The target, a phosphohistidine phosphatase from Salinivirgaceae: MKRLVLVRHGKADQSGLVDNDFERTLIKKGQKDARFIAGVLKDQGLKPDLLITSDAFRAFETAKIFADILGYNPDKILKEHFLYDGYTTGQLIDFIAQQAGTSETIFVFGHNPFISQSGIRLSKNFHQSFPTSGCLGLKFDHENWNVDPGTGEIDFFEFPKKYM

The starting binder, a 120-residue nanobody: EVQLVESGGGLVQPGGSLRLSCAASGFTISDFAMAWFRQAPGKEREFVAESFDPDDTDYGASVVGRFTMSRDDSKNTVYLQMNSLRAEDTAVYYCAAMDKYDPEAEEWYWGQGTLVTVSS

In silico complex, binder last:
């Protein structure tokens, strides 16, 4: 059983968007929401084996918050620029399969539209765009990470407004 | 029912600016993620910008820093301000919408598009 958790970064500062999108950081609400959602996942018993993130500041900050809450060593977080630049779902799965080793639970932190597109393509019936700090858990009945598109069963879809 | 009508397309010189509008009817845009996509002749549809909420916008790498998306929920309308236009920005621009919280929603509802031509 392989579990993939797709996470959109927390709410970020929009003031620097024109000149410095890559370096936009989380605002206080974004940090708070990310901690809350990571806590929800912790209460569900999730333990990540591997965290992979876009190297954009807002995504990496979100990944570090999740690492802290879920008990994952932040120095082991993999930063990958292609998660910021754009990718196909097939490219994401190929990368995961190359990096996974013995990992059973892998988290990927990224951006719309690509994170939402991957959720839709990989799942049996997920059709949403991700809000900030949105998390989709998919389960695959596979022996390895070369999972088939459209076969992921929704384990959960968590987002801050669900709890407001 | 759900309708998205783009306007504001036209012919513009390189380095110029253009503002697109997308008027929505049949739904309230505050309940939807709103987006702009574009499609150049012979190319696949390319992501331009998405606004999940008024202060939550993501941009495609090819347009970040030059394009600004905004939404006016009181007018049920989204906008795309396009600055520093280049020949490679020539495309049909589509407004798109997806229900934020309906698990049965289609990936996106699409407008019919508005043509933007950037030529020297």
């Amino acid at each position: 059983m392989k579990r993939l958790v797709l996470v959109r970064h927390g709410k970020a500062d929009q003031s620097g968007l024109v000149d410095n999108d890559f370096e936009r950081t989380l605002i206080k609400k974004g940090q708070k929401d990310a901690r809350f959602i990571a806590g929800v996942l912790k209460d569900q018993g999730l333990k990540p084996d591997l965290l992979i993130t876009s190297d954009a500041f807002r995504a990496f900050e979100t990944a570090k918050i999740f690492a802290d809450i879920l008990g994952y060593n932040p120095d082991k977080i993999l930063k990958e620029h292609f998660l910021y630049d754009g990718y196909t779902t097939g490219q994401l799965i190929d990368f995961i399969a190359q990096q996974a080793g013995t990992s059973e639970t892998i988290f990927v932190f990224g951006h719309n539209p690509f994170i939402s597109q991957s959720g839709i393509r990989l799942s049996k019936n997920f059709h949403q765009s991700f809000p900030t700090s949105g998390c989709l858990g998919l389960k695959f009945d596979h022996e390895n990470w070369n999972v088939d598109p459209g076969t992921g069963e929704i384990d959960f879809f968590e987002f801050p407004k669900k709890y407001m | 029912e759900v309708q998205l009508v783009e306007s504001g397309g036209g012919l513009v010189q390189p380095g110029g600016s253009l503002r697109l509008s997308c008027a929505a009817s049949g739904f309230t845009i505050s309940d939807f993620a709103m987006a702009w996509f574009r499609q150049a002749p012979g190319k696949e549809r390319e992501f331009v910008a998405e606004s999940f909420d008024p202060d939550d916008t993501d941009y495609g790498a090819s347009v970040v820093g030059r394009f600004t998306m905004s939404r006016d929920d009181s007018k049920n309308t989204v906008y795309l301000q396009m600055n520093s236009l280049r020949a490679e920005d020539t495309a049909v621009y589509y407004c798109a919408a997806m229900d934020k919280y309906d698990p049965e929603a289609e990936e996106w509802y699409w407008g019919q598009g508005t043509l933007v031509t950037v030529s020297s």

The site is made mostly of loops. One part of it offers the target's basic Arg8 and Lys11, with Asn112 and Pro113 nearby. Another runs from His127 through Pro131 and takes in Phe159 and Lys161. The nanobody meets the basic residues with aspartates from its CDR2 loop, while CDR3 lies along His127, Gln128 and Phe159. Numbering is sequential along each chain, with no antibody scheme applied. All structures and outcomes here are computed predictions, and real binding may differ.

The first candidate is Asp58→Phe/Ala105→Ser. The binder's Asp58, in CDR2, forms salt bridges with the target's Arg8 and Arg58, while Ala105 in CDR3 grazes His127. Predicted binding is far weaker, and the complex has no reliable pose. A bulky ring may not fit among the arginines, though the serine could share the blame.

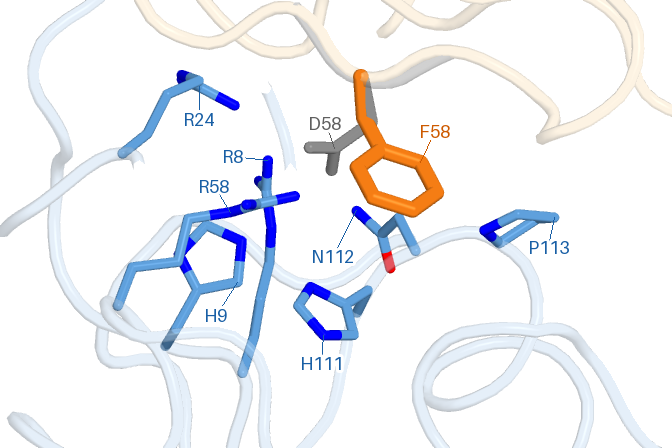
Asp58→Phe, laid onto the earlier design's pose near Arg8, Arg58 and Asn112, with the old side chain gray, the new one orange and target residues blue. Dashes in these pictures mark polar contacts in a single prediction; only those that persist from model to model count as bonds in the text.

Phe52→Trp/Tyr101→His changes two aromatic residues. Phe52 in CDR2 rests against the target's Ser129, Phe130 and Pro131, and Tyr101 in CDR3 against Phe159 and Lys161. The pair is predicted to be very damaging. No convincing complex emerges, perhaps because two close-fitting contacts are disturbed at once.

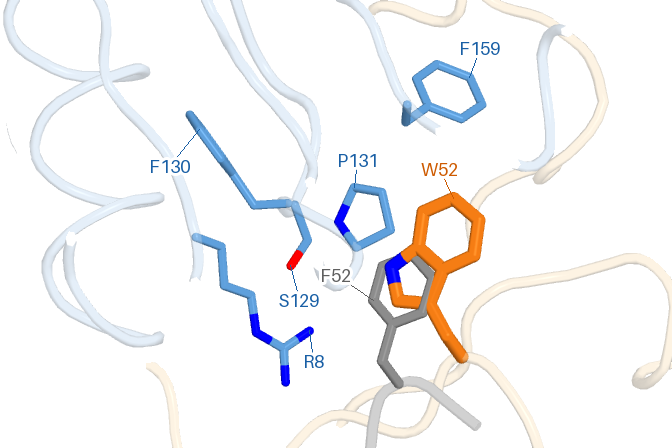
Phe52→Trp beside the target's Ser129, Phe130 and Pro131.

Asp58→Ser takes away the charge that pairs with the target's Arg8 and Arg58. It is predicted to be tolerated, with no real gain, so the starting sequence stays. Serine only brushes Arg8 and Asn112, and the binder's Glu106 picks up a hydrogen bond to His127. These salt bridges appear to be dispensable.

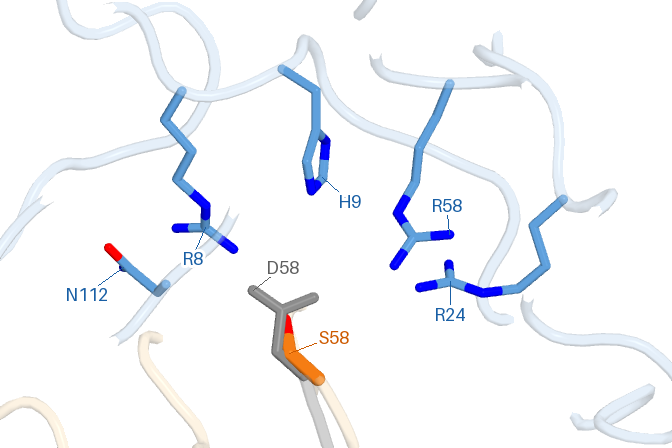
Asp58→Ser near the target's Arg8, Arg58 and Asn112.

In CDR3, Lys100→Asn/Tyr101→Ser replaces a lysine that skims the target's Gln128 and Ser129, along with the tyrosine lying on Phe159 and Lys161. This candidate underperforms badly in silico and finds no settled pose. Losing the ring is a plausible cause, since serine covers much less surface, but the two mutations are not separated.

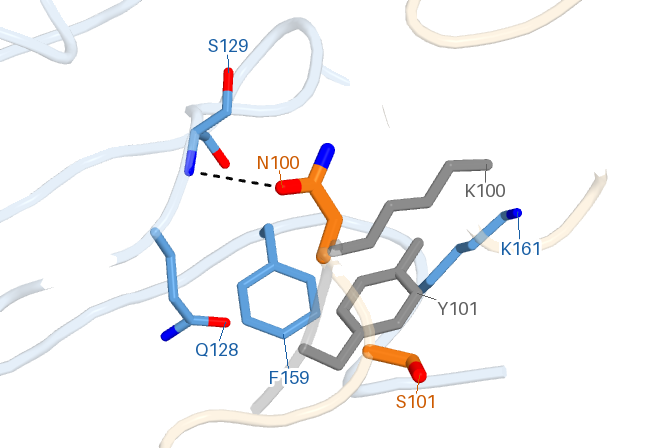
Lys100→Asn/Tyr101→Ser with the target's Gln128, Ser129, Phe159 and Lys161.

Asp99→Gly/Glu104→Leu removes two negative charges from CDR3. Asp99 has only a glancing contact with the target's Gln128, and Glu104 has no steady partner. Predicted binding is stronger, and this becomes the parent sequence, the one that subsequent mutations build on. Gly99 lightly touches Gln128 and Ser129, and Leu104 still has no steady contact. The contacts explain little, though added flexibility or the loss of unpaired charge may help the loop settle.

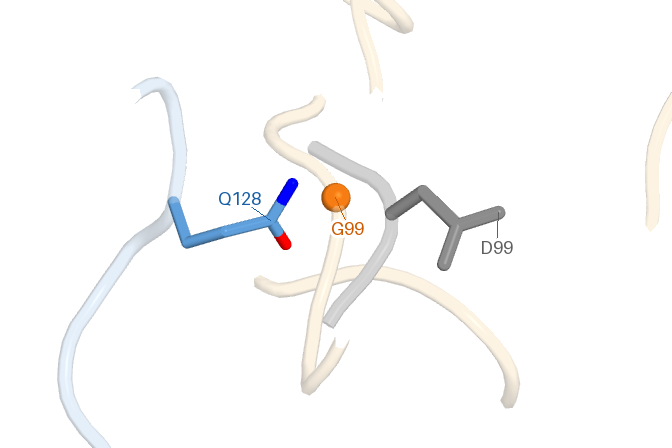
Asp99→Gly next to the target's Gln128.

Next comes Met98→Asp/Gly99→Phe. In the parent sequence, both CDR3 residues sit lightly against the target's Ser129, and Gly99 also against Gln128. The candidate is predicted to bind far worse, with no dependable pose. A charge at 98 or a large ring at 99 could keep the loop from approaching the target.

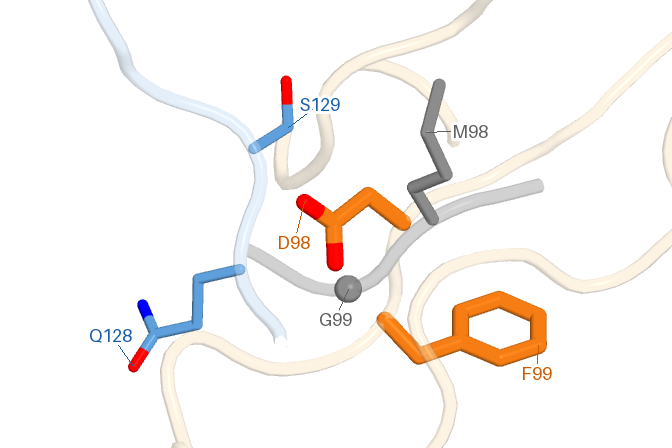
Met98→Asp/Gly99→Phe by the target's Gln128 and Ser129.

Phe52→Trp now appears alone, enlarging the ring that lies on the target's Ser129, Phe130 and Pro131. Predicted binding is weaker. Tryptophan keeps those contacts and even adds a hydrogen bond to the backbone of Phe130, so the contacts do not account for the loss. The smaller ring may simply fit better.

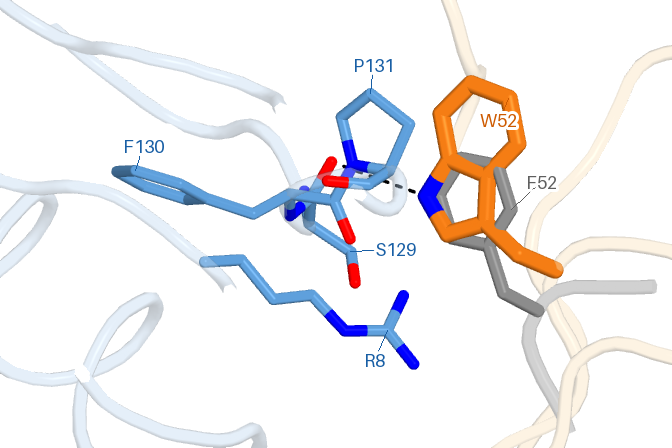
Phe52→Trp against the target's Ser129, Phe130 and Pro131.

With Tyr101→Leu/Asp102→Gln, two CDR3 neighbors change. Each makes a backbone hydrogen bond with the target's Gln128, and Tyr101 also covers Pro131, Phe159 and Lys161. Predicted binding is about level, and the parent sequence is kept. Leu101 retains only Phe159, and Gln102 grazes His127 and Gln128. Elsewhere, the binder's Met98 and Glu107 reach Ile120, and its framework Phe47 reaches Phe114. Gains and losses may be cancelling.

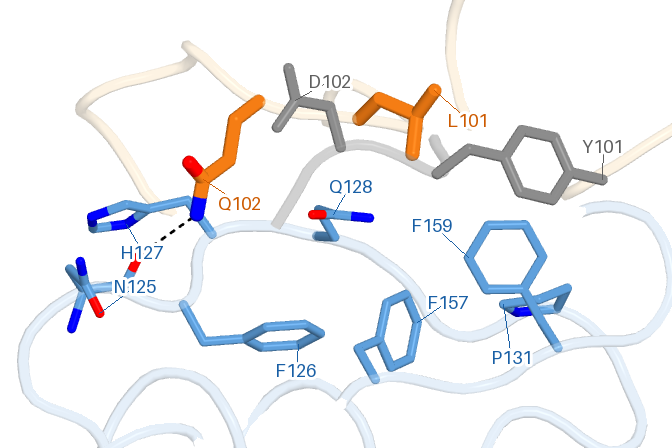
Tyr101→Leu/Asp102→Gln among the target's His127, Gln128, Pro131 and Phe159.

Asp55→Arg reverses the charge of a CDR2 residue that forms a salt bridge with the target's Lys11. The mutation is predicted to be damaging. Arginine makes a backbone hydrogen bond with Lys11, but the salt bridge is gone, and placing two positive groups together is probably unfavorable.

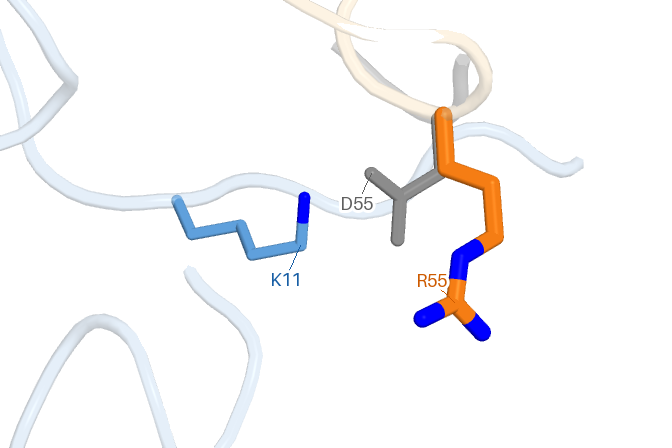
Asp55→Arg beside the target's Lys11.

Lys100→Leu puts a hydrophobic side chain at a CDR3 position that only just reaches the target's Gln128. It underperforms the parent sequence in silico. Leucine makes slight contact with Gln128 and Phe159, while CDR2 shifts: the binder's Asp53 takes over Lys11 from Asp55, and its Asp58 loses the target's Arg58. Lys100 may matter through how it positions the loops.

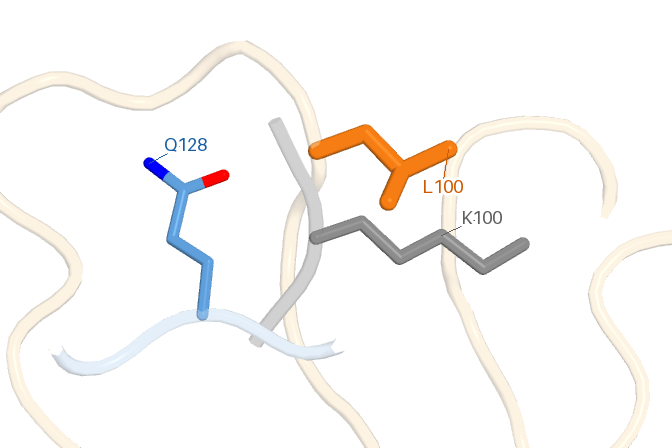
Lys100→Leu near the target's Gln128.

Tyr101→Gly removes the side chain that spans the target's Pro131, Phe159 and Lys161. Predicted binding is much weaker. The backbone hydrogen bond with Gln128 survives, but all the packing disappears. This single mutation suggests that the ring is an anchor, in line with the poor showing of the candidates carrying histidine or serine here.

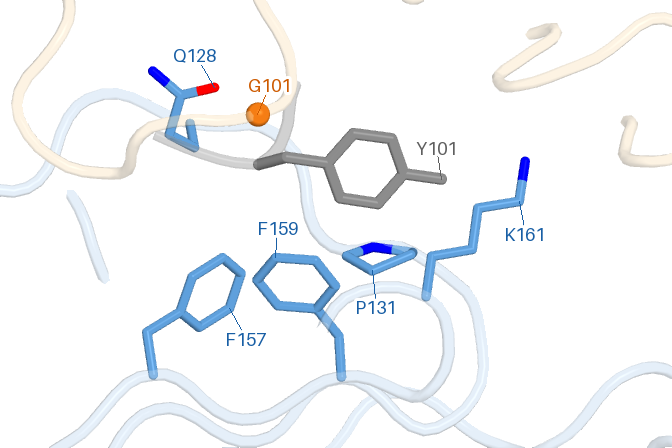
Tyr101→Gly with the target's Gln128, Pro131, Phe159 and Lys161.

Asp102→Gln, on its own, neutralizes a CDR3 residue that has a backbone hydrogen bond with the target's Gln128. It is predicted to be advantageous and joins the parent sequence. Glutamine itself hardly touches Gln128, but the binder's Met98 and Glu107 now lie against Ile120, and Leu104 bonds backbone to backbone with His127. The benefit seems to come from reseating the loop. It also implies that leucine at 101 was a cost in the earlier pairing.

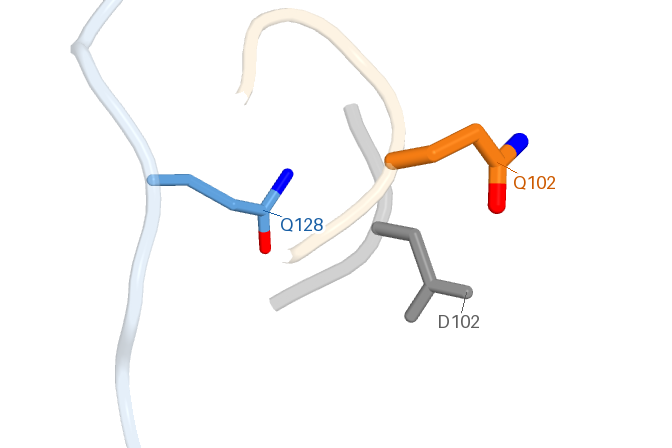
Asp102→Gln next to the target's Gln128.

Met98→Leu/Trp108→Ile alters both ends of CDR3. Met98 contacts the target's Ile120, Gln128 and Ser129, whereas Trp108 has no consistent partner. This candidate is predicted to bind worse. Leu98 holds only Ser129, and Ile108 takes up Ile120. The binder's Gly99 gains a backbone bond to His127, but Leu104 loses its own, and Pro103 and Glu107 leave Gln128 and Ile120. The rearrangement may cost more than it returns, and neither mutation can be singled out.

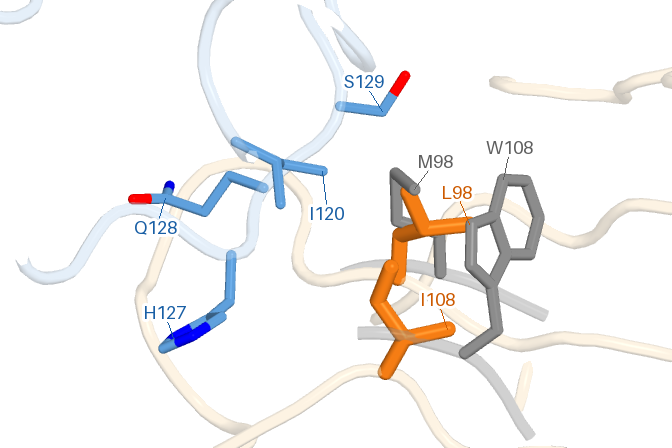
Met98→Leu/Trp108→Ile around the target's Ile120, His127, Gln128 and Ser129.

Back in CDR2, Asp56→Glu/Asp58→Ser changes two aspartates that both pair with the target's Arg8. Predicted binding is far weaker. Glu56 keeps its salt bridge, while Ser58 makes only faint contact. Since serine was tolerated in the starting sequence, suspicion falls on the longer glutamate, which may hold Arg8 in a poorer geometry, although the background has also changed.

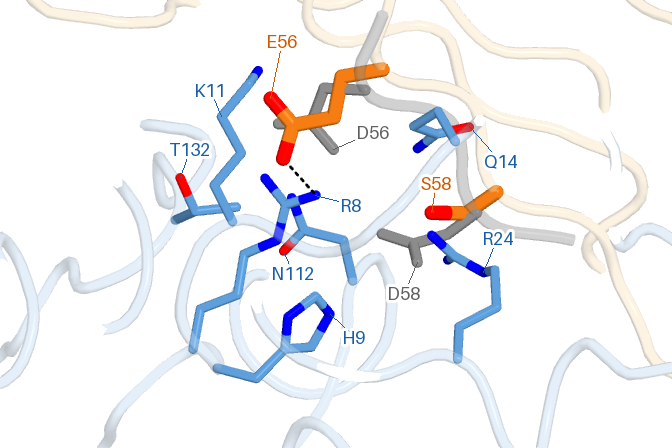
Asp56→Glu/Asp58→Ser near the target's Arg8, Lys11 and Asn112.

Lys100→Thr/Leu104→His involves two CDR3 residues with backbone hydrogen bonds, Lys100 to the target's Gln128 and Leu104 to His127. The combination is predicted to be highly damaging. Thr100 leans on Pro131, His104 merely brushes His127, and both bonds vanish, as does the one between the binder's Gly99 and Ser129. The loop probably slips out of alignment with this stretch of the target.

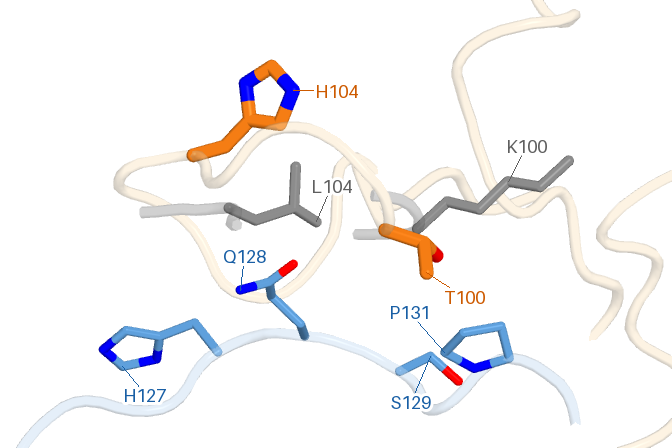
Lys100→Thr/Leu104→His along the target's His127, Gln128, Ser129 and Pro131.

Asp58→Val/Trp108→Ile replaces a CDR2 aspartate paired with the target's Arg8 and the CDR3 tryptophan that lacks a steady contact. It outperforms the parent sequence by a wide margin in silico and takes its place. Val58 sits against Asn112, and Ile108 against Ile120 and His127. The binder's Gly99 gains a backbone bond with His127 and Gln102 reaches Phe159, while Met98 gives up Ile120 and Ser129. Compact, branched side chains seem to suit both spots, but the credit belongs to the pair, especially as Ile108 also featured in a losing candidate.

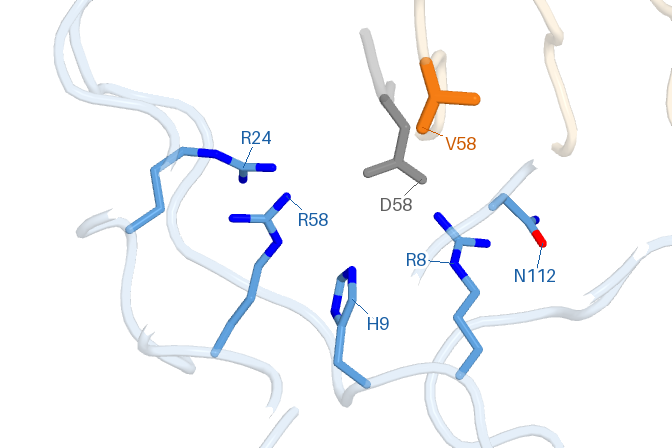
Asp58→Val near the target's Arg8, Arg58 and Asn112.

Val58→Ile/Pro103→Ala slightly enlarges the side chain on the target's Asn112 and removes a CDR3 proline that skims Gln128. The candidate is predicted to bind much worse, and its pose is unresolved. Space at 58 may be tight, or the proline's rigidity may be holding CDR3 in shape.

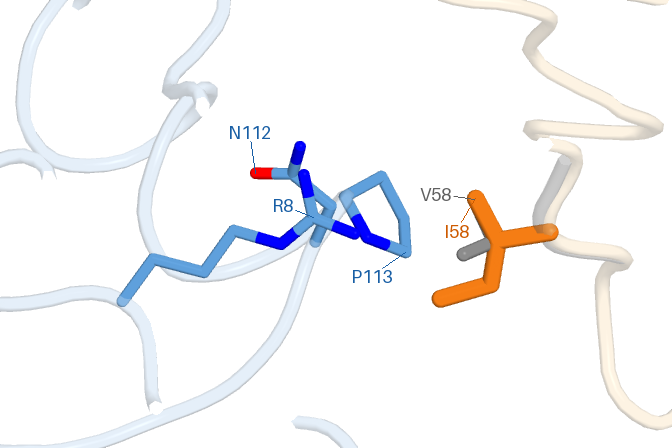
Val58→Ile, laid onto the earlier design's pose, with the target's Arg8, Asn112 and Pro113.

Val58→Asp/Leu104→Tyr restores the original aspartate where valine meets the target's Asn112, and replaces a leucine that now rests on Gln128 and Phe157. Predicted binding is far weaker. The binder's Asp58 forms salt bridges with the target's Arg8, Arg24 and Arg58, but Tyr104 finds no steady contact, and Gly99, Gln102 and Ala105 lose their holds on His127, Phe159 and Gln128, respectively. The salt bridges apparently cannot make up for a loosened CDR3.

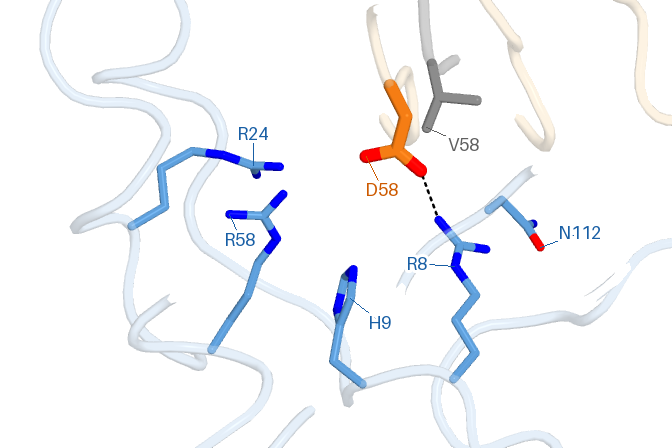
Val58→Asp among the target's Arg8, Arg24, Arg58 and Asn112.

The best design overall carries Asp58→Val/Asp99→Gly/Asp102→Gln/Glu104→Leu/Trp108→Ile. It is predicted to bind far better than the starting nanobody, with a confidently modelled interface.

Its sequence: EVQLVESGGGLVQPGGSLRLSCAASGFTISDFAMAWFRQAPGKEREFVAESFDPDDTVYGASVVGRFTMSRDDSKNTVYLQMNSLRAEDTAVYYCAAMGKYQPLAEEIYWGQGTLVTVSS

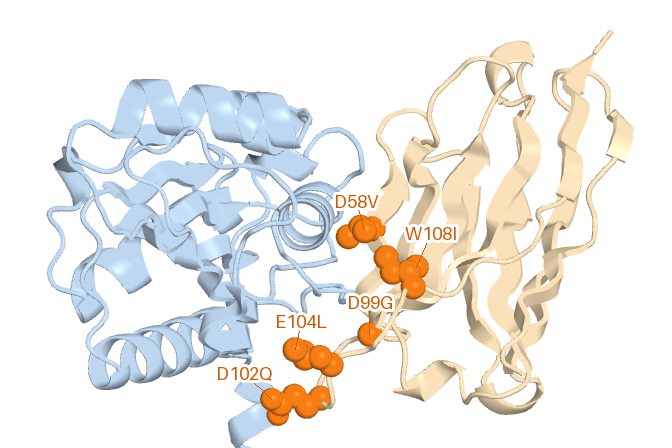
The whole final complex, with the target pale blue, the binder pale orange and the side chains that differ from the start as orange spheres.

In CDR2, the predictions favor aspartates at 55 and 56, facing the target's Lys11 and Arg8, and phenylalanine at 52, lying across Ser129 to Pro131. Position 58 can do without a charge, and valine against Asn112 serves well in combination with Ile108. The binder's Glu50, hydrogen-bonded to Asn112 and Ser129, and Phe47, resting on Pro113, also contribute contacts, though neither was varied.

In CDR3, the predictions favor tyrosine at 101 over the target's Pro131, Phe159 and Lys161, and a loop with fewer acidic residues that follows His127 to Ser129 through backbone hydrogen bonds. In the best design, glycine at 99 lies close to that stretch, glutamine at 102 meets Phe159, leucine at 104 meets Gln128 and Phe157, and isoleucine at 108 meets Ile120 and His127.

The predictions argue against a positive charge at 55, a larger ring at 52, stripping the side chain from 101, and replacing Lys100. Bulk at 99, rings at 104, glutamate at 56 and anything larger than valine at 58 also look risky, though each was seen only alongside another mutation. Extra salt bridges or hydrogen bonds do not by themselves bring stronger predicted binding, and this target appears to reward a close fit of CDR3 more.